The binder covers a largely hydrophobic patch of helix and strand, edged with polar and positively charged side chains, on a BFN domain-containing protein from Loigolactobacillus. All structures and outcomes here come from computation, not experiment.

Target: MKQIAGTIMLFDDNGEPNFLVTEKADRYHLLLTTQEAHKTPLASILGMLKWQLGVDVTMLRLSELSNVIIRGNDVSLFVFKWGTLTPQQLADNIEKLRQAGYTFERPKKLRGLLAEIDMSGVPHFD

Starting minibinder: MSLYYRYQVIKRDDDGESALQAFRREEDARAFARELARDFIEAGWDPDGITYRDPDGNTHSFDYEN

Predicted complex (target, then binder):
């Protein structure tokens, strides 16, 4: 069963990327789901964003797709970014996500999470 | 499996080019790219930046509506 991870990248006023995460048991986590039957990995993670987090996915763009290893598991990692939004639209989305338990955090707060993501391995194809 | 003989599915936009997935066979890359384009359309996104590149570096077009 292929694991699917996702995040949204949001640049702050200093030009630094912040990433959408949730905190559970004092640890940060990416969006995590599995591939639904008869759906692609992208459709599965967008479904989570839409139906569980209430995100209007037309407001997102795909920035990056990577195959990574997290705790020994092969994971498809989707990095999204916001499309063109008014300041009010962006603020509304951030608040909606916060109410769902998701916040945008800077990489230095995410060192533990980022250390678990192995991007240096040989790609797994077939 | 050697990476030298891979077909790469590419996404190109204003921020540049990203290689999203690689396949040994052209039909697999084309199928992935076609499926990705359909996912983009369903999400309300522009599919036009999706292509695939053969091992020689040539970019190939495809019809994502069939």
């Amino acid at each position: 069963m292929k694991q699917i991870a996702g995040t949204i990248m949001l640049f702050d006023d200093n030009g630094e990327p912040n990433f959408l995460v949730t905190e559970k048991a004092d640890r940060y986590h990416l969006l995590l789901t599995t591939q639904e039957a008869h759906k692609t990995p992208l459709a599965s993670i967008l479904g989570m964003l839409k139906w569980q987090l209430g995100v209007d996915v037309t407001m997102l763009r795909l920035s990056e797709l990577s195959n990574v290893i997290i705790r020994g598991n092969d994971v498809s990692l989707f990095v999204f970014k916001w499309g063109t939004l008014t300041p009010q639209q962006l603020a509304d989305n951030i608040e909606k996500l916060r109410q769902a338990g998701y916040t945008f955090e800077r990489p230095k707060k995410l060192r533990g999470l980022l250390a678990e993501i192995d991007m240096s391995g040989v790609p797994h194809f077939d | 499996m050697s990476l030298y003989y891979r077909y790469q599915v590419i996404k190109r936009d204003d921020d540049g080019e990203s290689a999203l997935q690689a396949f040994r066979r052209e039909e697999d890359a084309r199928a992935f790219a076609r499926e990705l384009a359909r996912d983009f359309i369903e999400a309300g996104w522009d599919p036009d930046g999706i292509t695939y590149r053969d091992p020689d570096g040539n970019t190939h077009s495809f019809d994502y509506e069939n």

Each design is compared with the template, the best binder up to that point. Mutations are always in the binder.

Problem: Could K11E, F40I and A43K together give the binder a tighter predicted hold?

Solution: No, a far looser one, with no reliable binding pose. In the template, strand residue K11 hydrogen-bonds to the backbone of target L62, while on the helix F40 rests against target L42 and L62, and A43 grazes target L46, V57 and T58. No single mutation can be blamed.

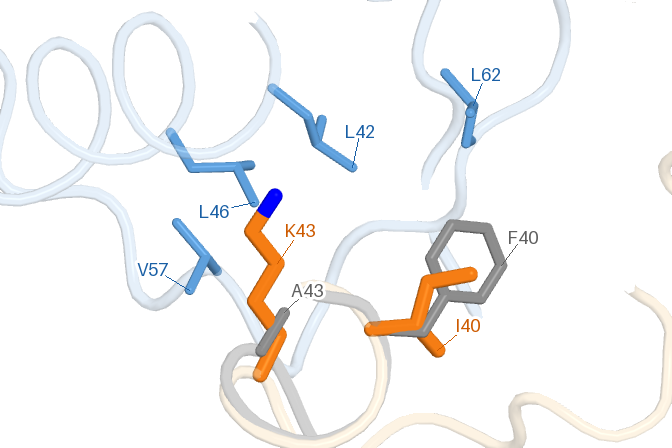
A43K and F40I overlaid on the earlier pose, with old side chains gray, new ones orange, and target L42, L46, V57 and L62 blue. Dashes in these pictures mark polar contacts in a single prediction; some don't hold up in repeat predictions, and the text doesn't count them.

Problem: Is A22Y a predicted gain or loss for binding?

Solution: Seemingly a wash. Strand residue A22 lies against target F125, whereas tyrosine finds no lasting partner. Binder D15 also loses its salt bridge to target R61, so neither contact appears essential.

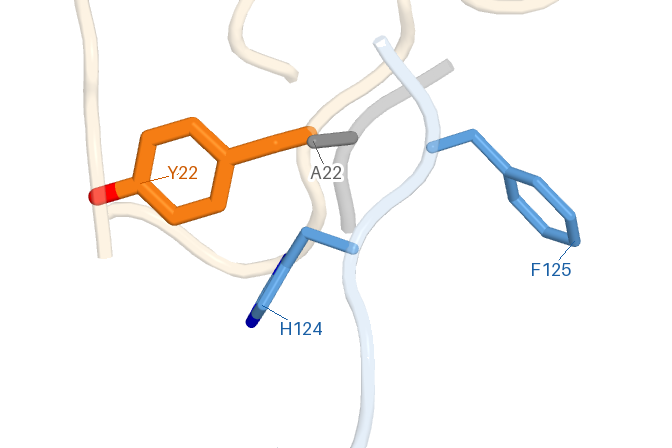
A22Y with target H124 and F125.

Problem: With L3F, is the modelled binder stronger or weaker?

Solution: Neither. This loop leucine only brushes target F125, and phenylalanine makes no consistent contact, so little is at stake.

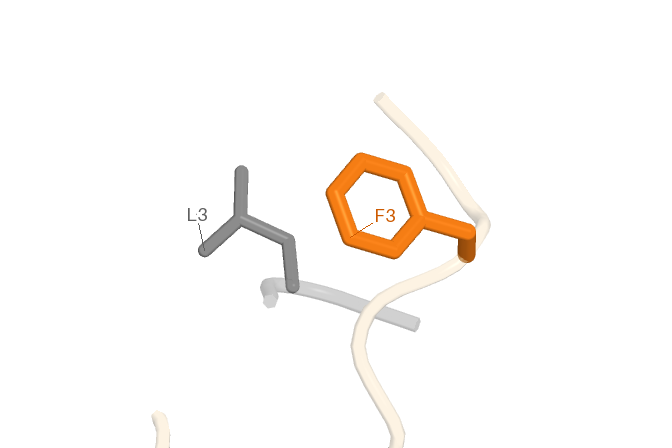
L3F, with the old binder overlaid on the new pose and no target residue close enough to draw.

Problem: Is R6S expected to enhance affinity, reduce it or be neutral?

Solution: It is neutral. Loop residue R6 leans on target F125, and the short serine gives up that contact, again suggesting that F125 contributes little.

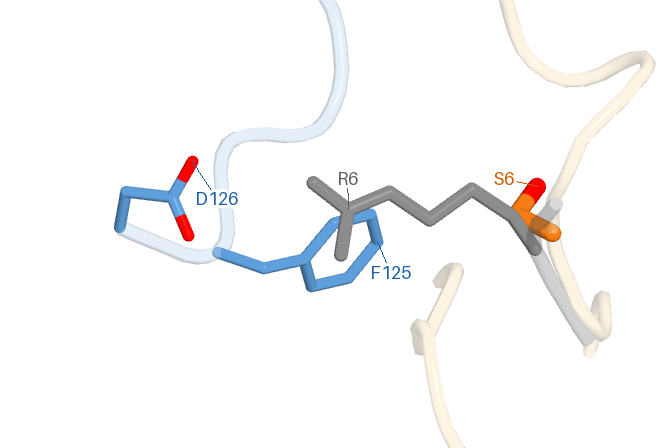
R6S with target F125 and D126.

Problem: Could A43V tighten the predicted hold?

Solution: No, it loosens it. The helix alanine only skims the target, while valine presses against target L42, A43 and L46, and the binder shifts. Binder D14 gains a salt bridge to target R61, but K11 loses its bond to target L62 and E35 leaves target T40. The branched side chain probably needs more room than this spot offers.

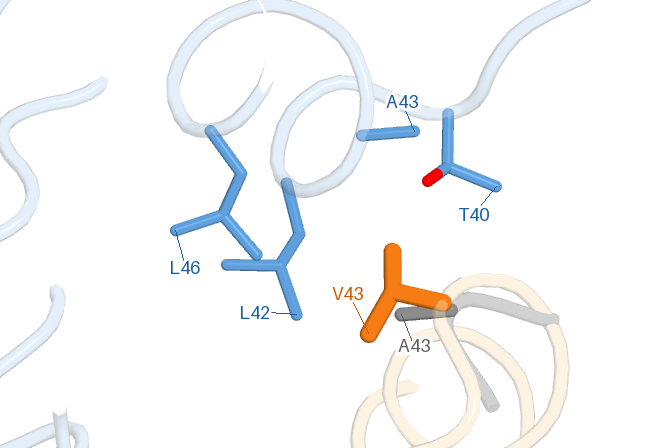
A43V, with the old binder overlaid on the new pose, beside target T40, L42, A43 and L46.

Problem: Do L20V, A22P and W45Y add up to a computed gain or loss?

Solution: A large loss, leaving no credible pose. In the template, strand residues L20 and A22 meet target L65 and F125. Loop residue W45 nestles among target L46, L60, R61, L62 and F80 and hydrogen-bonds to the backbone of V57 and L60. Tyrosine may fill that pocket poorly, but valine also shortens a contact and proline can disrupt a strand, so the cause is unresolved.

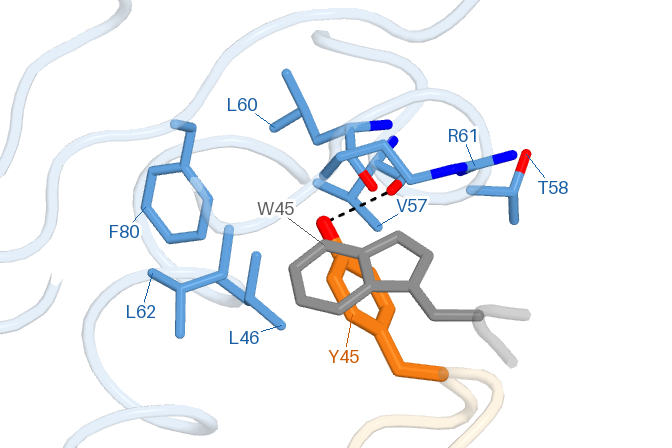
W45Y with target L46, V57, T58, L60, R61, L62 and F80.

Problem: Would K11H make a stronger or weaker binder in the model?

Solution: Stronger, and it becomes the template. Histidine keeps the hydrogen bond to the backbone of target L62. Binder D13 gains a salt bridge to target K81, and S18 a hydrogen bond to the backbone of target S63. Removing lysine's charge near target R61 and K81 may help the strands settle.

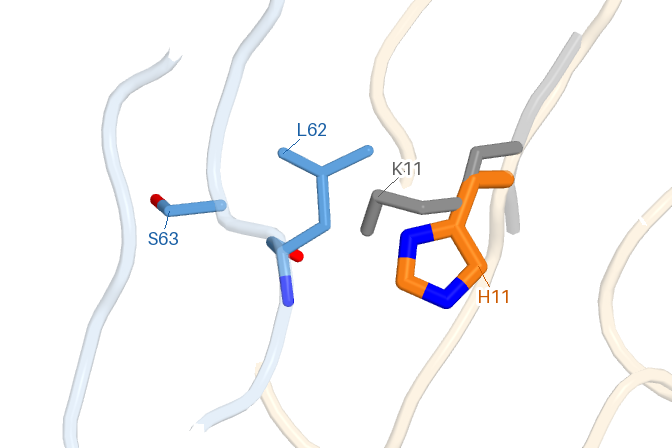
K11H with target L62 and S63.

Problem: How would you categorise the predicted effect of D13E on affinity?

Solution: Affinity-reducing. Either acid at this loop position forms a salt bridge with target K81, so the contacts do not explain the drop. Glutamate's extra length may suit the loop less well.

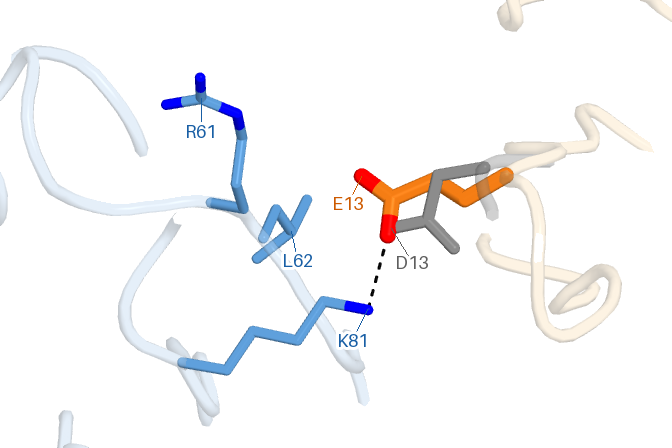
D13E with target R61, L62 and K81.

Problem: Could L36M give a tighter modelled hold?

Solution: Yes, and it joins K11H in the template. The helix leucine hardly reaches target L42, while methionine settles against it. A longer, flexible nonpolar chain plausibly closes a small gap.

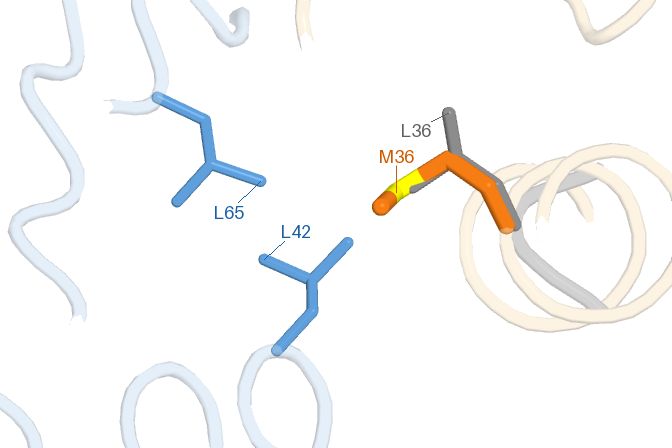
L36M with target L42 and L65.

Problem: Are H11L, S18R and I50L together a predicted gain or loss?

Solution: Seemingly a gain, and all three enter the template. H11 by now only grazes target L62, whereas leucine makes a proper hydrophobic contact. On the second strand, R18 keeps serine's bond to the backbone of target S63, adds one to that of L62 and lies along S63, despite approaching the positive target K81. Strand position 50 has no regular contact before or after. The credit cannot be divided.

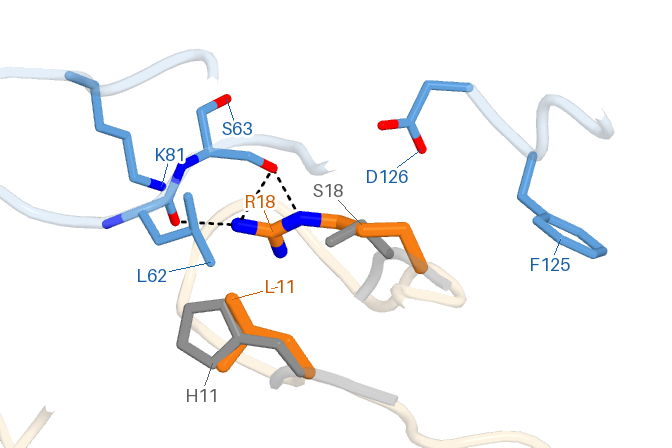
S18R and H11L with target L62, S63, K81, F125 and D126.

Problem: If I10R were made, would predicted binding be stronger or weaker?

Solution: Comparable to before. Neither side chain at this strand position engages the target, and binder R18 ceases to rest on target S63 at no evident cost.

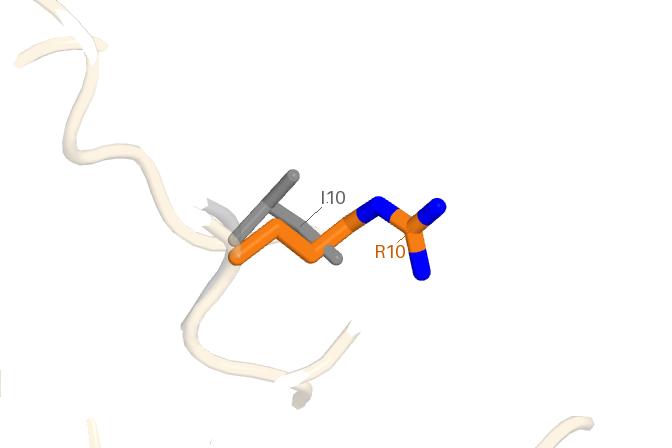
I10R, with no target residue near enough to draw.

Problem: Is D39N computed to enhance affinity, reduce it or be neutral?

Solution: It reduces it. Like aspartate, asparagine on this helix hydrogen-bonds to target T40 and sits against T40 and L42. Elsewhere, binder D13 loses its salt bridge to target K81, R18 moves away from K81, and D15 gains a bridge to target R61. With the shape nearly unchanged, the missing charge is a likely cause.

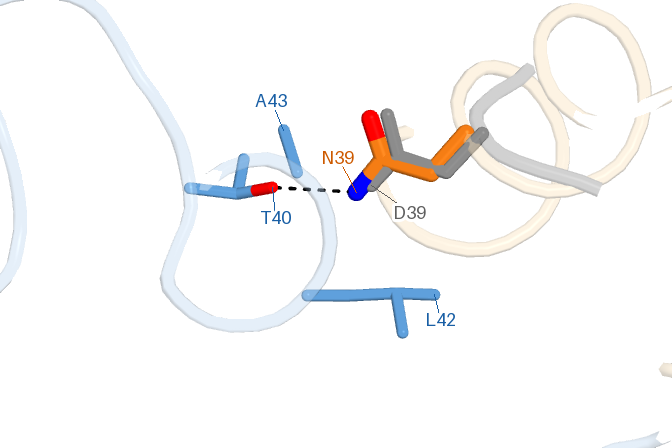
D39N with target T40, L42 and A43.

Problem: Could A19V tighten the computed hold?

Solution: No, it stays similar. Both residues at this strand position only skim target L65. Binder D13 and D15 gain salt bridges to target R61, without apparent benefit.

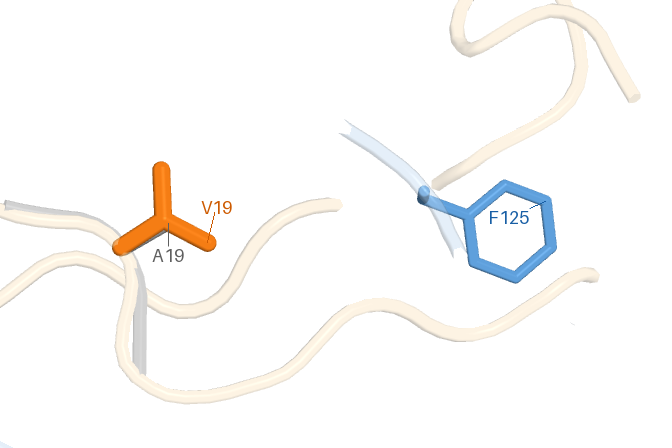
A19V with target F125.

Problem: Is the combination of L3F, L20E and F32L a modelled gain or loss?

Solution: A heavy loss, with no dependable pose. In the template, L3 is clear of the target, helix residue F32 brushes target L65, and L20 lies against target L62 and L65. Since L3F was harmless earlier, a charge among those leucines is the main suspect, though L20E is not tested alone.

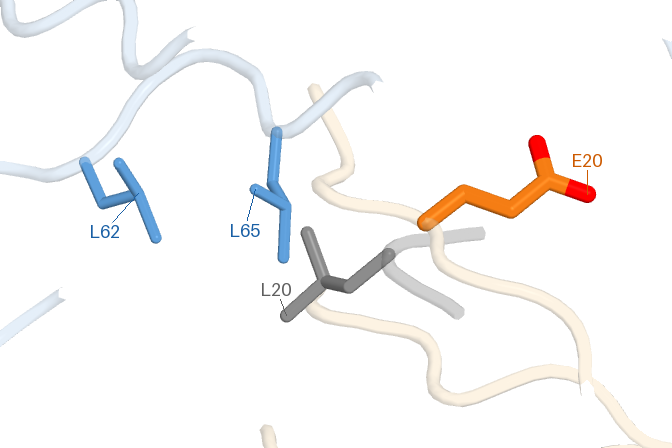
L20E with target L62 and L65.

Problem: With D39S, should we expect a stronger or weaker binder?

Solution: Weaker. Serine retains the hydrogen bond to target T40 and the contact with L42, but no longer fits snugly against T40. As with asparagine, binder D13 loses target K81 while D15 gains R61. Both neutral replacements fall short, suggesting that the hydrogen bond alone is not enough.

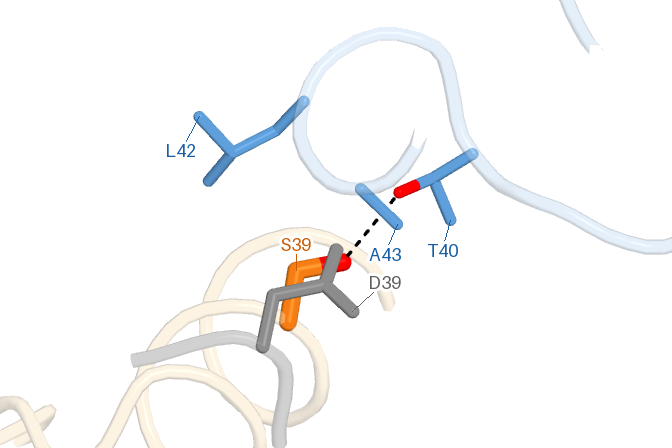
D39S with target T40, L42 and A43.

Problem: How would you categorise F32A for predicted affinity?

Solution: Affinity-neutral. The ring's faint contact with target L65 disappears, and binder Q21 trades its hydrogen bond with target N67 for contact with L65, perhaps compensating.

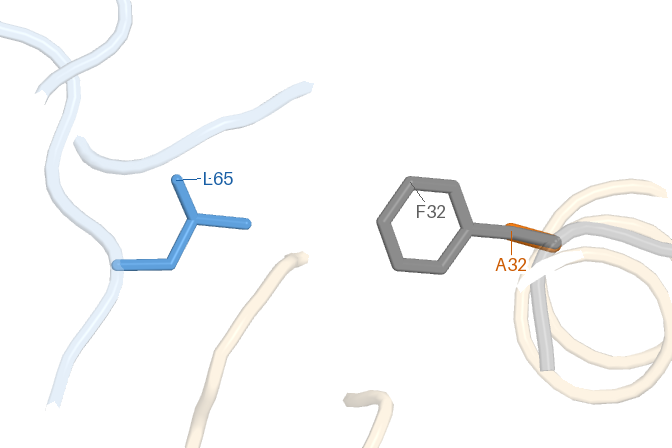
F32A with target L65.

Problem: Could L20R, Q21Y and E35D together give a tighter predicted hold?

Solution: No, a much looser one, and the pose becomes uncertain. The mutations alter L20's contact with target L62 and L65, Q21's bond to target N67, and helix residue E35's contact with target T40. A charge at position 20 again accompanies a collapse, but the other mutations may contribute.

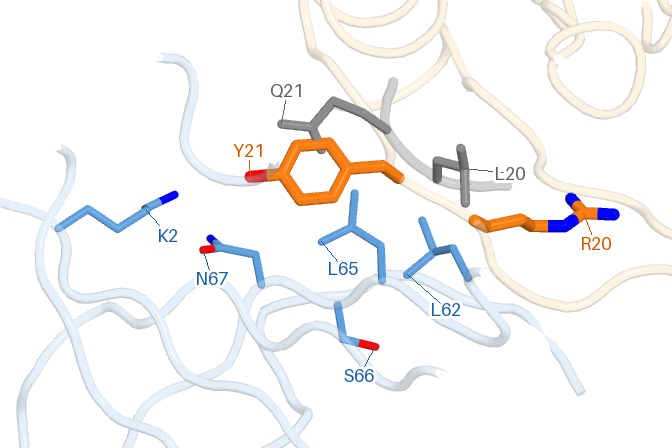
Q21Y and L20R with target K2, L62, L65, S66 and N67.

Problem: Is E35Q a computed gain or loss for binding?

Solution: Seemingly neither. Glutamine rests against target T40 just as glutamate does, so the charge here appears dispensable.

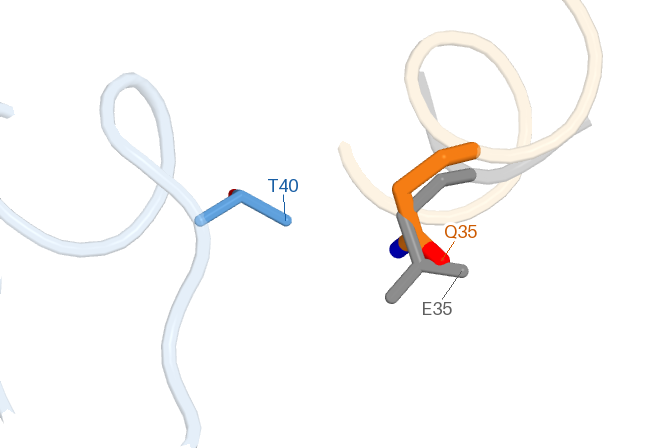
E35Q with target T40.

The best design overall carries K11L, S18R, L36M and I50L. It has a confidently modelled interface and is predicted to bind far better than the start.

Final design: MSLYYRYQVILRDDDGERALQAFRREEDARAFAREMARDFIEAGWDPDGLTYRDPDGNTHSFDYEN

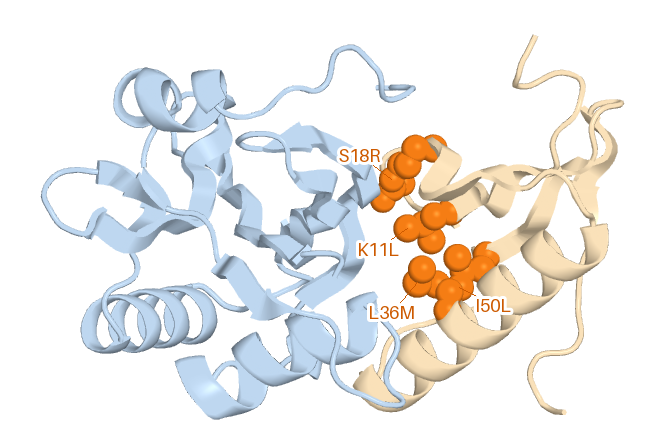
The final complex, with the target pale blue, the binder pale orange and side chains that differ from the start as orange spheres.

The predictions favor a binder that covers the target's leucines with nonpolar side chains: W45 in the pocket by L46, L60 and F80, F40 across L42 and L62, L11 on L62, and L20 across L62 and L65. Every design altering binder position 20, 40 or 45 fares far worse, though always with other mutations present. Methionine is preferred at 36, even if its contact with target L42 is not prominent in the final model.

Around that core, the favored binder has aspartate at 39 against target T40, aspartates at 13 and 15 facing target K81, and R18 bonding to the backbone of target L62 and S63. Binder positions 3, 6, 10, 19, 22, 32 and 35 tolerate the single changes tried. The predictions argue against extra bulk at 43, a longer acid at 13, a neutral residue at 39 and, more tentatively, any charge at 20.